Biochemist: The design is a 71-residue minibinder against a DUF5615 domain-containing protein from the Bacteroidota/Chlorobiota group.

Target: MNFSFLVDVNLPKYFSFFNDQNFVFVSDINLQMSDTEIWNYALKNELVILTKDTDFYNRFLVAENAPKIIYFQLGNCTLKQLHLYFNDNWDKIQSEIKNSKLIIAKENHIECIC

Starting binder: QKFNEKEMEKLIIQAYFQVMSENEDLTRDEVIELITEEAVEILKEMYGDIDEKIAYKWVSEFVKEKIKIVN

Modelled complex:
């Protein structure tokens, strides 16, 4: 199953791993979208949220109905560091999306809430 | 007493968030163990006198199914 993604503004838009038609960018819709608007847009359009924002992680805890979320908990990192991270981990993350409601991508491992 | 899967899932997610709010730099095994321990404590608070050995075994198996760690 192919998944489509909604990329939050805290991840780079011009990024080799996000370079096909499966990626929708919040910045292309409305740069001022609230987290609630992003959440609802993802639900309506069946998109997986990609974000570094803790708010989506916290919303998952209390939500009755949630989109799939990939939360990158990587701290401060340069674009080069992020590229290296995706080289090592993006395939693993994608293989887990089908069975995961929430993926927490950390520096040394990936946590999946199924 | 038997719990349905949805109630168990909510319990485990609650336990996960509480463990992660209180702890940093946990190993993979520590994450699973602490979530299981927290979830069992929540069950004890909800239902009182439970068989802790049975609860731990049941909850641990469910935690391993619901919380996956990929290295």
């Amino acid at each position: 199953m192919n998944f489509s993604f909604l990329v939050d503004v805290n991840l780079p838009k011009y990024f080799s791993f996000f370079n096909d038609q499966n990626f929708v960018f919040v910045s292309d819709i409305n740069l001022q979208m609230s987290d609630t608007e992003i959440w609802n847009y993802a639900l309506k359009n069946e998109l997986v949220i990609l974000t570094k924002d803790t708010d989506f992680y916290n919303r998952f805890l209390v939500a009755e109905n949630a989109p799939k979320i990939i939360y990158f908990q990587l701290g401060n990192c340069t674009l080069k560091q992020l590229h290296l991270y995706f080289n090592d981990n993006w395939d693993k993350i994608q293989s887990e999306i089908k069975n995961s409601k929430l993926i927490i991508a950390k520096e040394n491992h990936i946590e999946c809430i199924c | 007493q038997k719990f349905n899967e949805k109630e168990m899932e909510k319990l485990i997610i609650q336990a996960y968030f509480q463990v992660m709010s209180e702890n940093e730099d946990l190993t993979r095994d520590e994450v699973i163990e602490l979530i299981t321990e927290e979830a069992v404590e929540i069950l004890k608070e909800m239902y009182g006198d439970i068989d802790e050995k049975i609860a731990y075994k049941w909850v641990s198996e469910f935690v391993k199914e619901k919380i996956k760690i990929v290295n």

How does it sit?

Structural biologist: The structures and binding effects all come from evaluating computer-modelled interfaces, not from measurement. On the binder's first helix, I13, Y16 and F17 cover a hydrophobic patch formed by target Y57, F60, L61, I104 and I113, while E9 makes a salt bridge with target K101. Near the binder's C-terminus, K66, K68 and V70 pair backbone to backbone with target C114, C112 and I110, along the edge of a strand.

Biochemist: Binder F17 rests on target Y57, F60 and L61, Q14 grazes target L61, and K57 has no steady contact. Is Q14L/F17G/K57R expected to bind worse?

Structural biologist: No, far better by prediction, so it becomes the parent. G17 only brushes the patch, L14 and R57 make no lasting contact, and binder I13 and Y16 gain packing on target L61 and E111, respectively. Removing the ring may let the helix settle, though no mutation is tested alone.

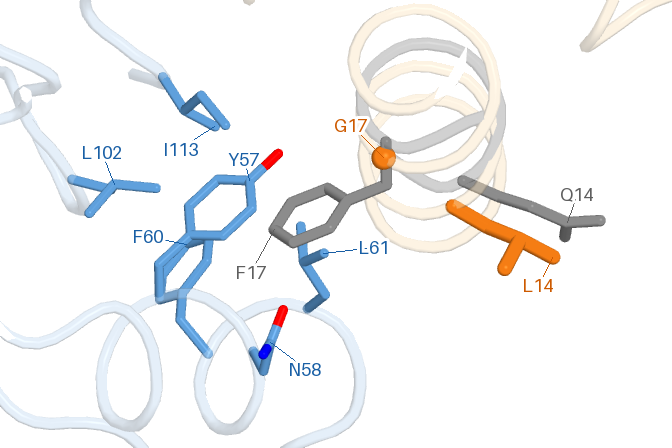
F17G and Q14L near target Y57, F60 and L61, with old side chains gray, new ones orange and target residues blue. The close-ups each come from a single predicted structure, whose polar contacts are dashed; the text goes by what most predictions agree on, which may be fewer bonds.

Biochemist: Binder E9 pairs with target K101, I13 covers target F60, L61 and I113, and loop residue D49 is free. Is E9Y/I13L/D49K worth synthesizing for tighter binding?

Structural biologist: Probably not; predicted binding is about unchanged, so the parent stays. L13 covers the same residues, and Y9 trades the salt bridge for a hydrogen bond to the target's C114 backbone, perhaps an even exchange.

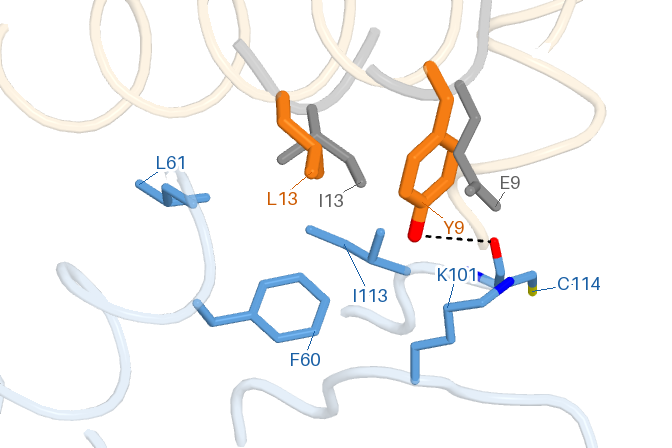
I13L and E9Y near target F60, L61, K101 and C114.

Biochemist: Binder E65 grazes target C114, and K66 bonds to its backbone. Does E9Q/E65L/K66P, which also neutralizes E9, weaken or strengthen binding?

Structural biologist: It is predicted to weaken it greatly, and no reliable pose emerges. Proline restricts the backbone and lacks an amide hydrogen, so it may disturb the strand pairing.

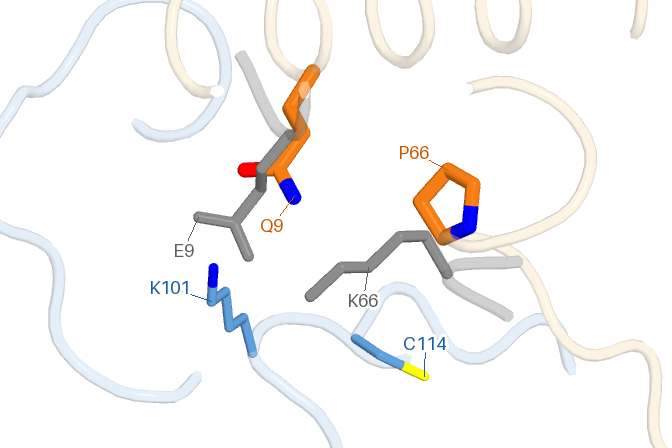
K66P and E9Q near target K101 and C114.

Biochemist: Binder I13 and G17 face the hydrophobic patch, and K66 lies near target K101. How does I13W/G17A/K66D change affinity?

Structural biologist: Predicted affinity drops sharply. Yet W13 extends to target K101, A17 meets target L61, and D66 keeps the backbone bond. The extra bulk may stop the helix seating well.

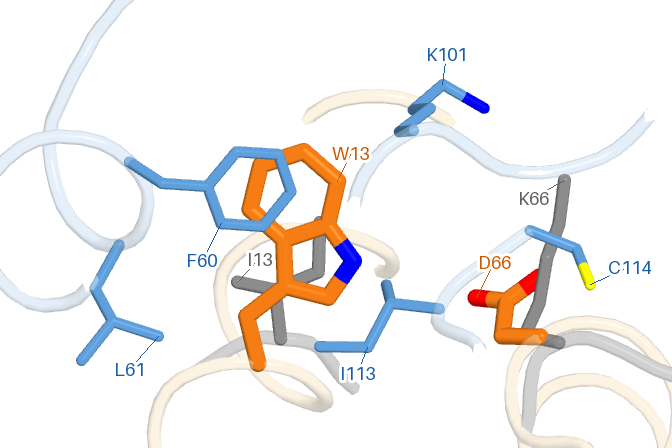
I13W and K66D near target F60, L61, K101 and C114.

Biochemist: Binder Y16 lies against target Y57, I104 and I113 and hydrogen-bonds to E111, while binder I69 touches target H109 and E111. Will E9R/Y16L/I69L, also reversing E9's charge, bind worse?

Structural biologist: Yes, worse in the model. Both leucines pack only against target E111, and R9, despite new packing, puts positive charge beside target K101. Losing tyrosine's ring and hydroxyl plausibly contributes.

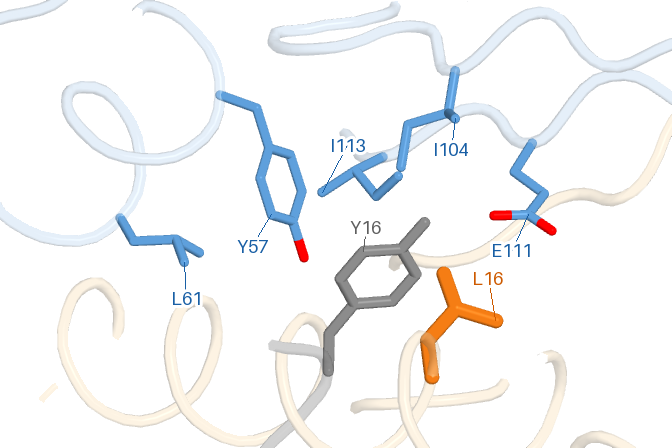
Y16L near target Y57, I104, E111 and I113.

Biochemist: K10N/Y16W/I69Y alters that same pair, plus binder K10, which skims target E64. Is it worth making?

Structural biologist: No, it is expected to bind far worse. W16 packs broadly but loses the hydrogen bond to target E111, which Y69 now bonds instead, and N10 is out of contact. Binder I13 leaves target I113, suggesting tryptophan displaces its neighbour.

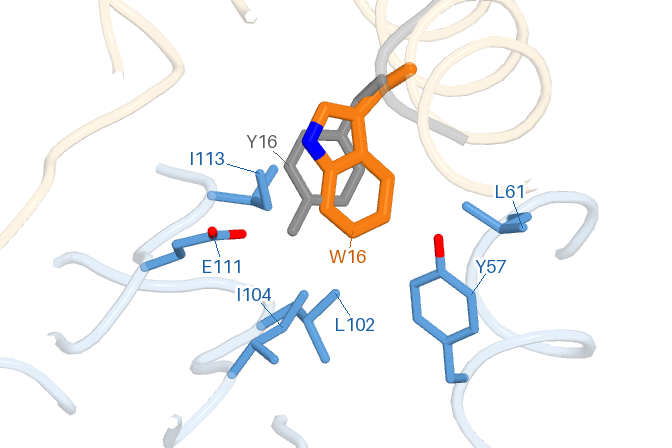
Y16W near target Y57, L61, L102, I104 and I113.

Biochemist: Binder N71 makes a backbone hydrogen bond to target K92. Does Y16K/K66P/N71H, also replacing the packed tyrosine and the strand-pairing lysine, weaken or strengthen binding?

Structural biologist: The prediction is much weaker binding, with no dependable pose. A charge on the hydrophobic patch and a proline at the strand junction are both plausible causes.

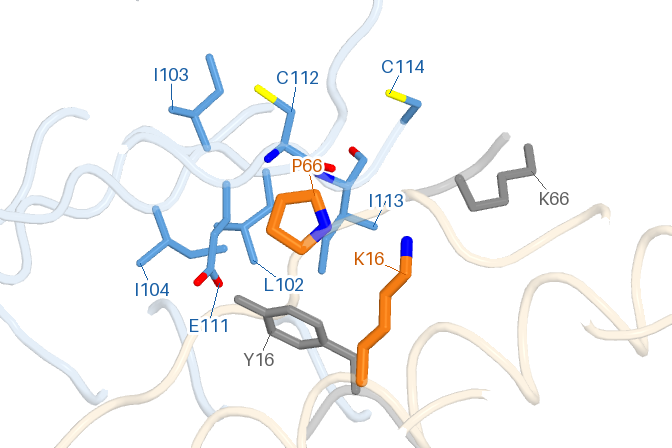
Y16K and K66P, laid onto the parent's pose, near target I104, E111, I113 and C114.

Biochemist: Binder I67 lightly touches target C112 and I113, while K10 and N71 sit by target E64 and K92. How does K10R/I67Y/N71Q change affinity?

Structural biologist: It probably leaves it unchanged, so the parent stands. R10 bonds to the backbone of target L61 and A63, Y67 bonds to target E111, and Q71 keeps its backbone bond. Lost packing at binder I13, Y16 and V70 may cancel the gains.

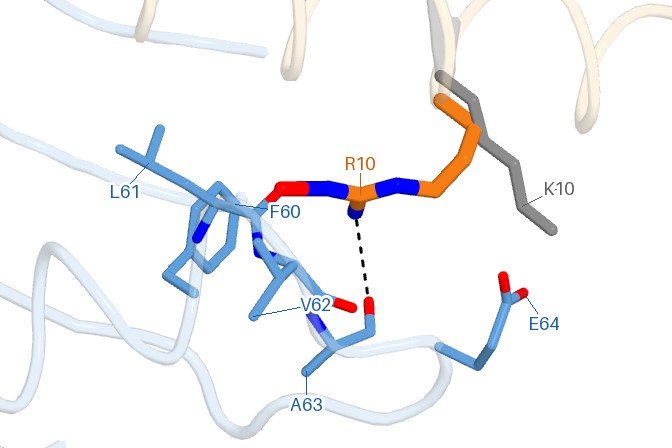
K10R near target L61, V62, A63 and E64.

Biochemist: Binder V70 nestles against target K92 and E96. Is E9Q/I13W/V70R, also changing the helix's salt bridge and central isoleucine, going to bind worse?

Structural biologist: Yes, far worse by prediction. R70 gains a salt bridge to target E96, but binder K68 loses its own, suggesting competition. Q9 hydrogen-bonds to target K101, and W13 may again be too bulky.

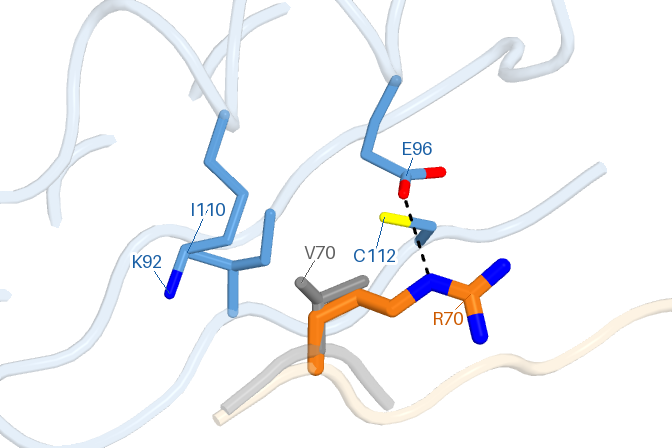
V70R near target K92, E96, I110 and C112.

Biochemist: K66N/I67V/V70A shortens side chains along the stretch facing target I110 to C114. Is it worth synthesizing?

Structural biologist: No, predicted binding is far worse, and the placement is uncertain. Alanine offers less packing than valine and favors strands less, which might loosen the pairing.

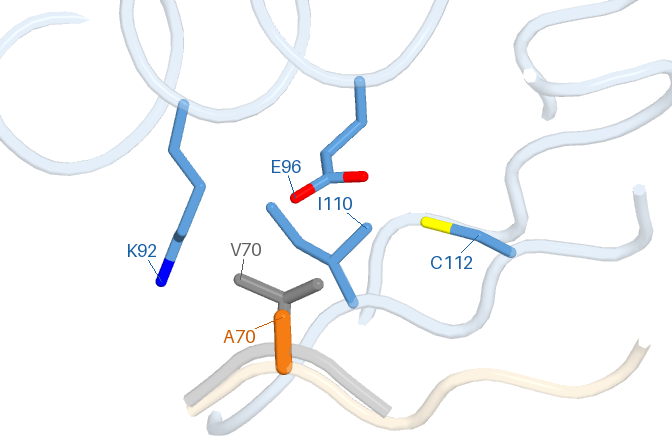
V70A near target K92, E96, I110 and C112.

Biochemist: Binder I13 sits on the hydrophobic patch, K66 by target C114, and I69 on target H109 and E111. Does I13T/K66L/I69R weaken or strengthen binding?

Structural biologist: It weakens it greatly in the model, leaving no trustworthy pose. Polar replacements for both isoleucines may undermine helix and strand together.

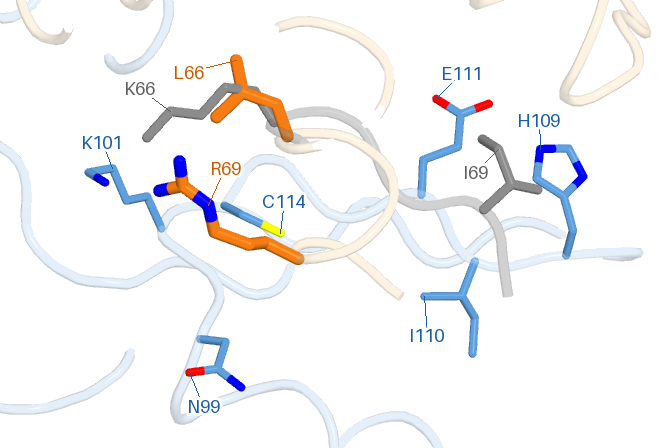
K66L and I69R, laid onto the parent's pose, near target K101, H109, E111 and C114.

Biochemist: How does K66W/I69S/N71Q change affinity, at the binder positions meeting target C114, H109 and K92?

Structural biologist: It probably lowers it a lot, again without a settled pose. Q71 appeared in a neutral variant, so suspicion falls more on tryptophan's bulk or serine's reduced packing.

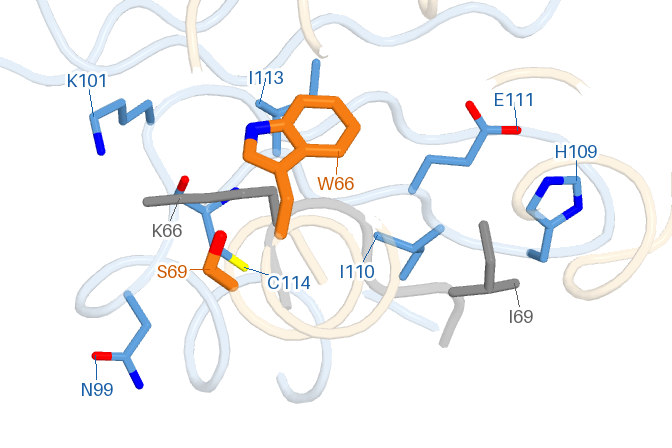
K66W and I69S, laid onto the parent's pose, near target K101, H109, E111 and C114.

Biochemist: Binder K68 forms a salt bridge with target E96, where V70 also packs. Will I13M/K68L/V70L, also replacing the isoleucine on the patch, bind worse?

Structural biologist: Yes, computed binding is far worse. The strand's backbone bonds survive and L70 packs more widely, but the salt bridge goes and M13 loses target F60 and L61. Those losses likely dominate.

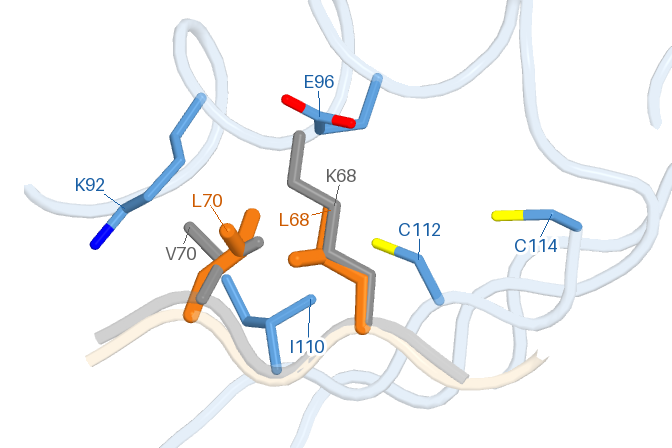
V70L and K68L near target K92, E96, I110 and C112.

Biochemist: Binder M20 brushes target Y57, K106 and E111, one turn beyond the closely packed Y16. Is E9M/Y16I/M20Q, which also removes the salt bridge to target K101, worth making?

Structural biologist: No, it is expected to bind far worse. M9 and I16 pack only on target I113, Q20 loses contact, and the helix shifts against target Y57. Isoleucine apparently cannot span tyrosine's site.

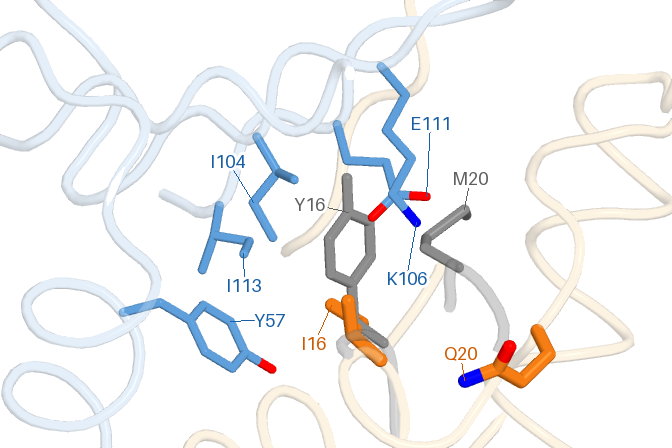
Y16I and M20Q, with the old binder laid onto the new pose, near target Y57, I104, E111 and I113.

Biochemist: Binder E9, I13 and E65 meet target K101, the hydrophobic patch and C114, respectively. Does E9K/I13L/E65F weaken or strengthen binding?

Structural biologist: It is predicted to weaken it greatly. K9 faces the like-charged target K101, L13 keeps only target F60, and F65 hardly engages. Since L13 was tolerated earlier, repulsion is the likelier cause.

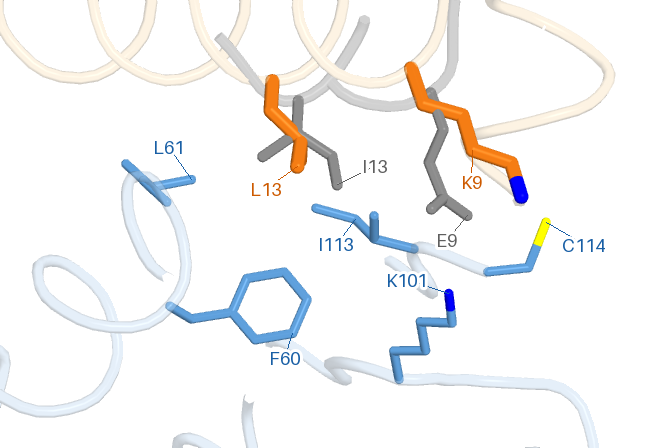
I13L and E9K near target F60, L61, K101 and I113.

Biochemist: E9R/M20N/K68W replaces the binder's charged partners for target K101 and E96, plus the lightly touching methionine. How does affinity change?

Structural biologist: Predicted affinity falls steeply. N20 bonds to target Q73 and K106, and W68 packs on target N99, C112 and C114. That seemingly cannot repay the lost salt bridges and R9's charge near target K101.

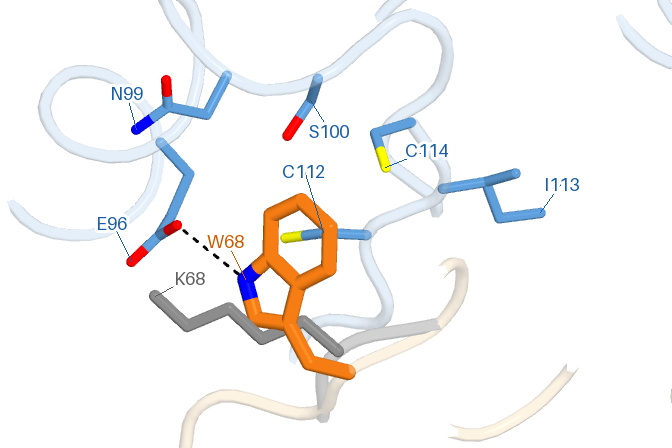
K68W near target E96, N99, C112 and C114.

Biochemist: Binder M8, on the first helix, and loop residues D25 and D49 have no steady target contact. Is M8V/D25N/D49K going to bind worse?

Structural biologist: No, better by prediction, and it becomes the parent. The new residues do not engage the target either, so contacts don't explain the gain.

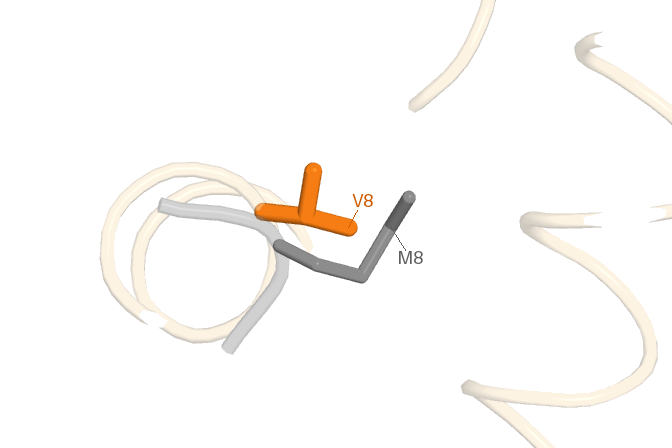
M8V, with no target residue close enough to be drawn.

Biochemist: Binder E9 and K68 retain their salt bridges, and G17 skims target Y57 and L61. Is E9A/G17P/K68H worth synthesizing?

Structural biologist: No, modelled binding is far worse. Both salt bridges vanish, and although P17 packs on the patch, binder I13 and Y16 lose some of their packing. Proline may distort the helix.

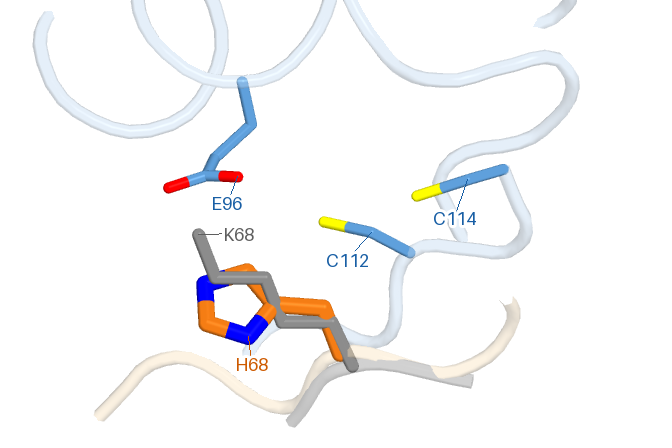
K68H near target E96, C112 and C114.

Biochemist: Binder E9 and K66 both lie near target K101, one opposite in charge and one alike, while binder F62 makes no steady contact. Does E9Y/F62M/K66S weaken or strengthen binding?

Structural biologist: It is predicted to strengthen it, so this variant is kept. Y9 packs on target K101 and bonds to the C114 backbone, S66 preserves the strand pairing, and M62 stays out of contact. Binder K10 switches from target E64 to the A63 backbone. E9Y was earlier part of a neutral variant, so relieving K66's repulsion may help here, though that isn't isolated.

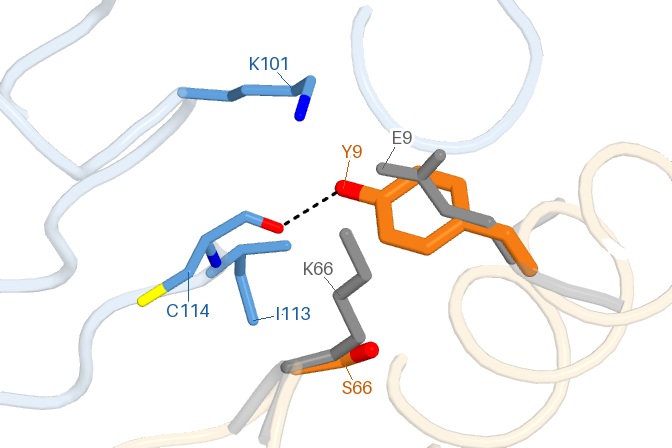
K66S and E9Y near target K101, I113 and C114.

Biochemist: Which design is best overall?

Structural biologist: That last one, combining Q14L/F17G/K57R, M8V/D25N/D49K and E9Y/F62M/K66S. It is predicted to bind far better than the start, with a confidently modelled interface.

Final binder: QKFNEKEVYKLIILAYGQVMSENENLTRDEVIELITEEAVEILKEMYGKIDEKIAYRWVSEMVKESIKIVN

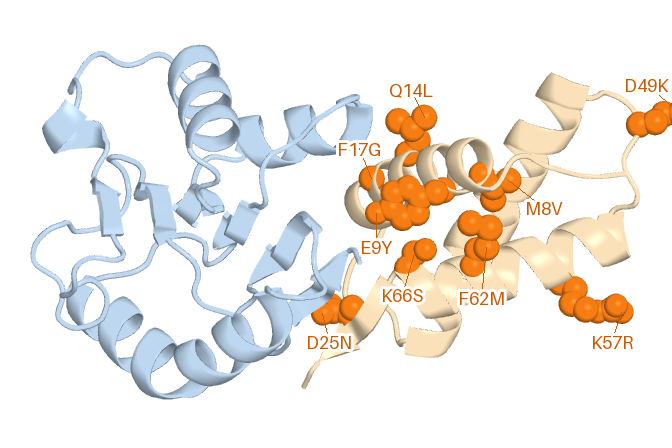
The final complex, with the target pale blue, the binder pale orange and side chains differing from the start as orange spheres.

Biochemist: What does this target want from a binder?

Structural biologist: The predictions favor a helix on its hydrophobic patch and a strand paired with its C-terminal strand. On the binder's helix, they favor isoleucine at 13 against target F60 and L61, tyrosine at 16 for both packing and the bond to target E111, and glycine at 17. Position 9 suits tyrosine or glutamate beside target K101. Along the paired stretch, they favor serine at 66, lysine at 68 for target E96, and branched hydrophobic residues at 69 and 70.

They disfavor positive charge at 9, tryptophan at 13, replacing Y16 or K68, and proline at 17 or 66. Because the mutations came in groups, these preferences are inferences, and added contacts often failed to improve predicted binding when existing ones were lost.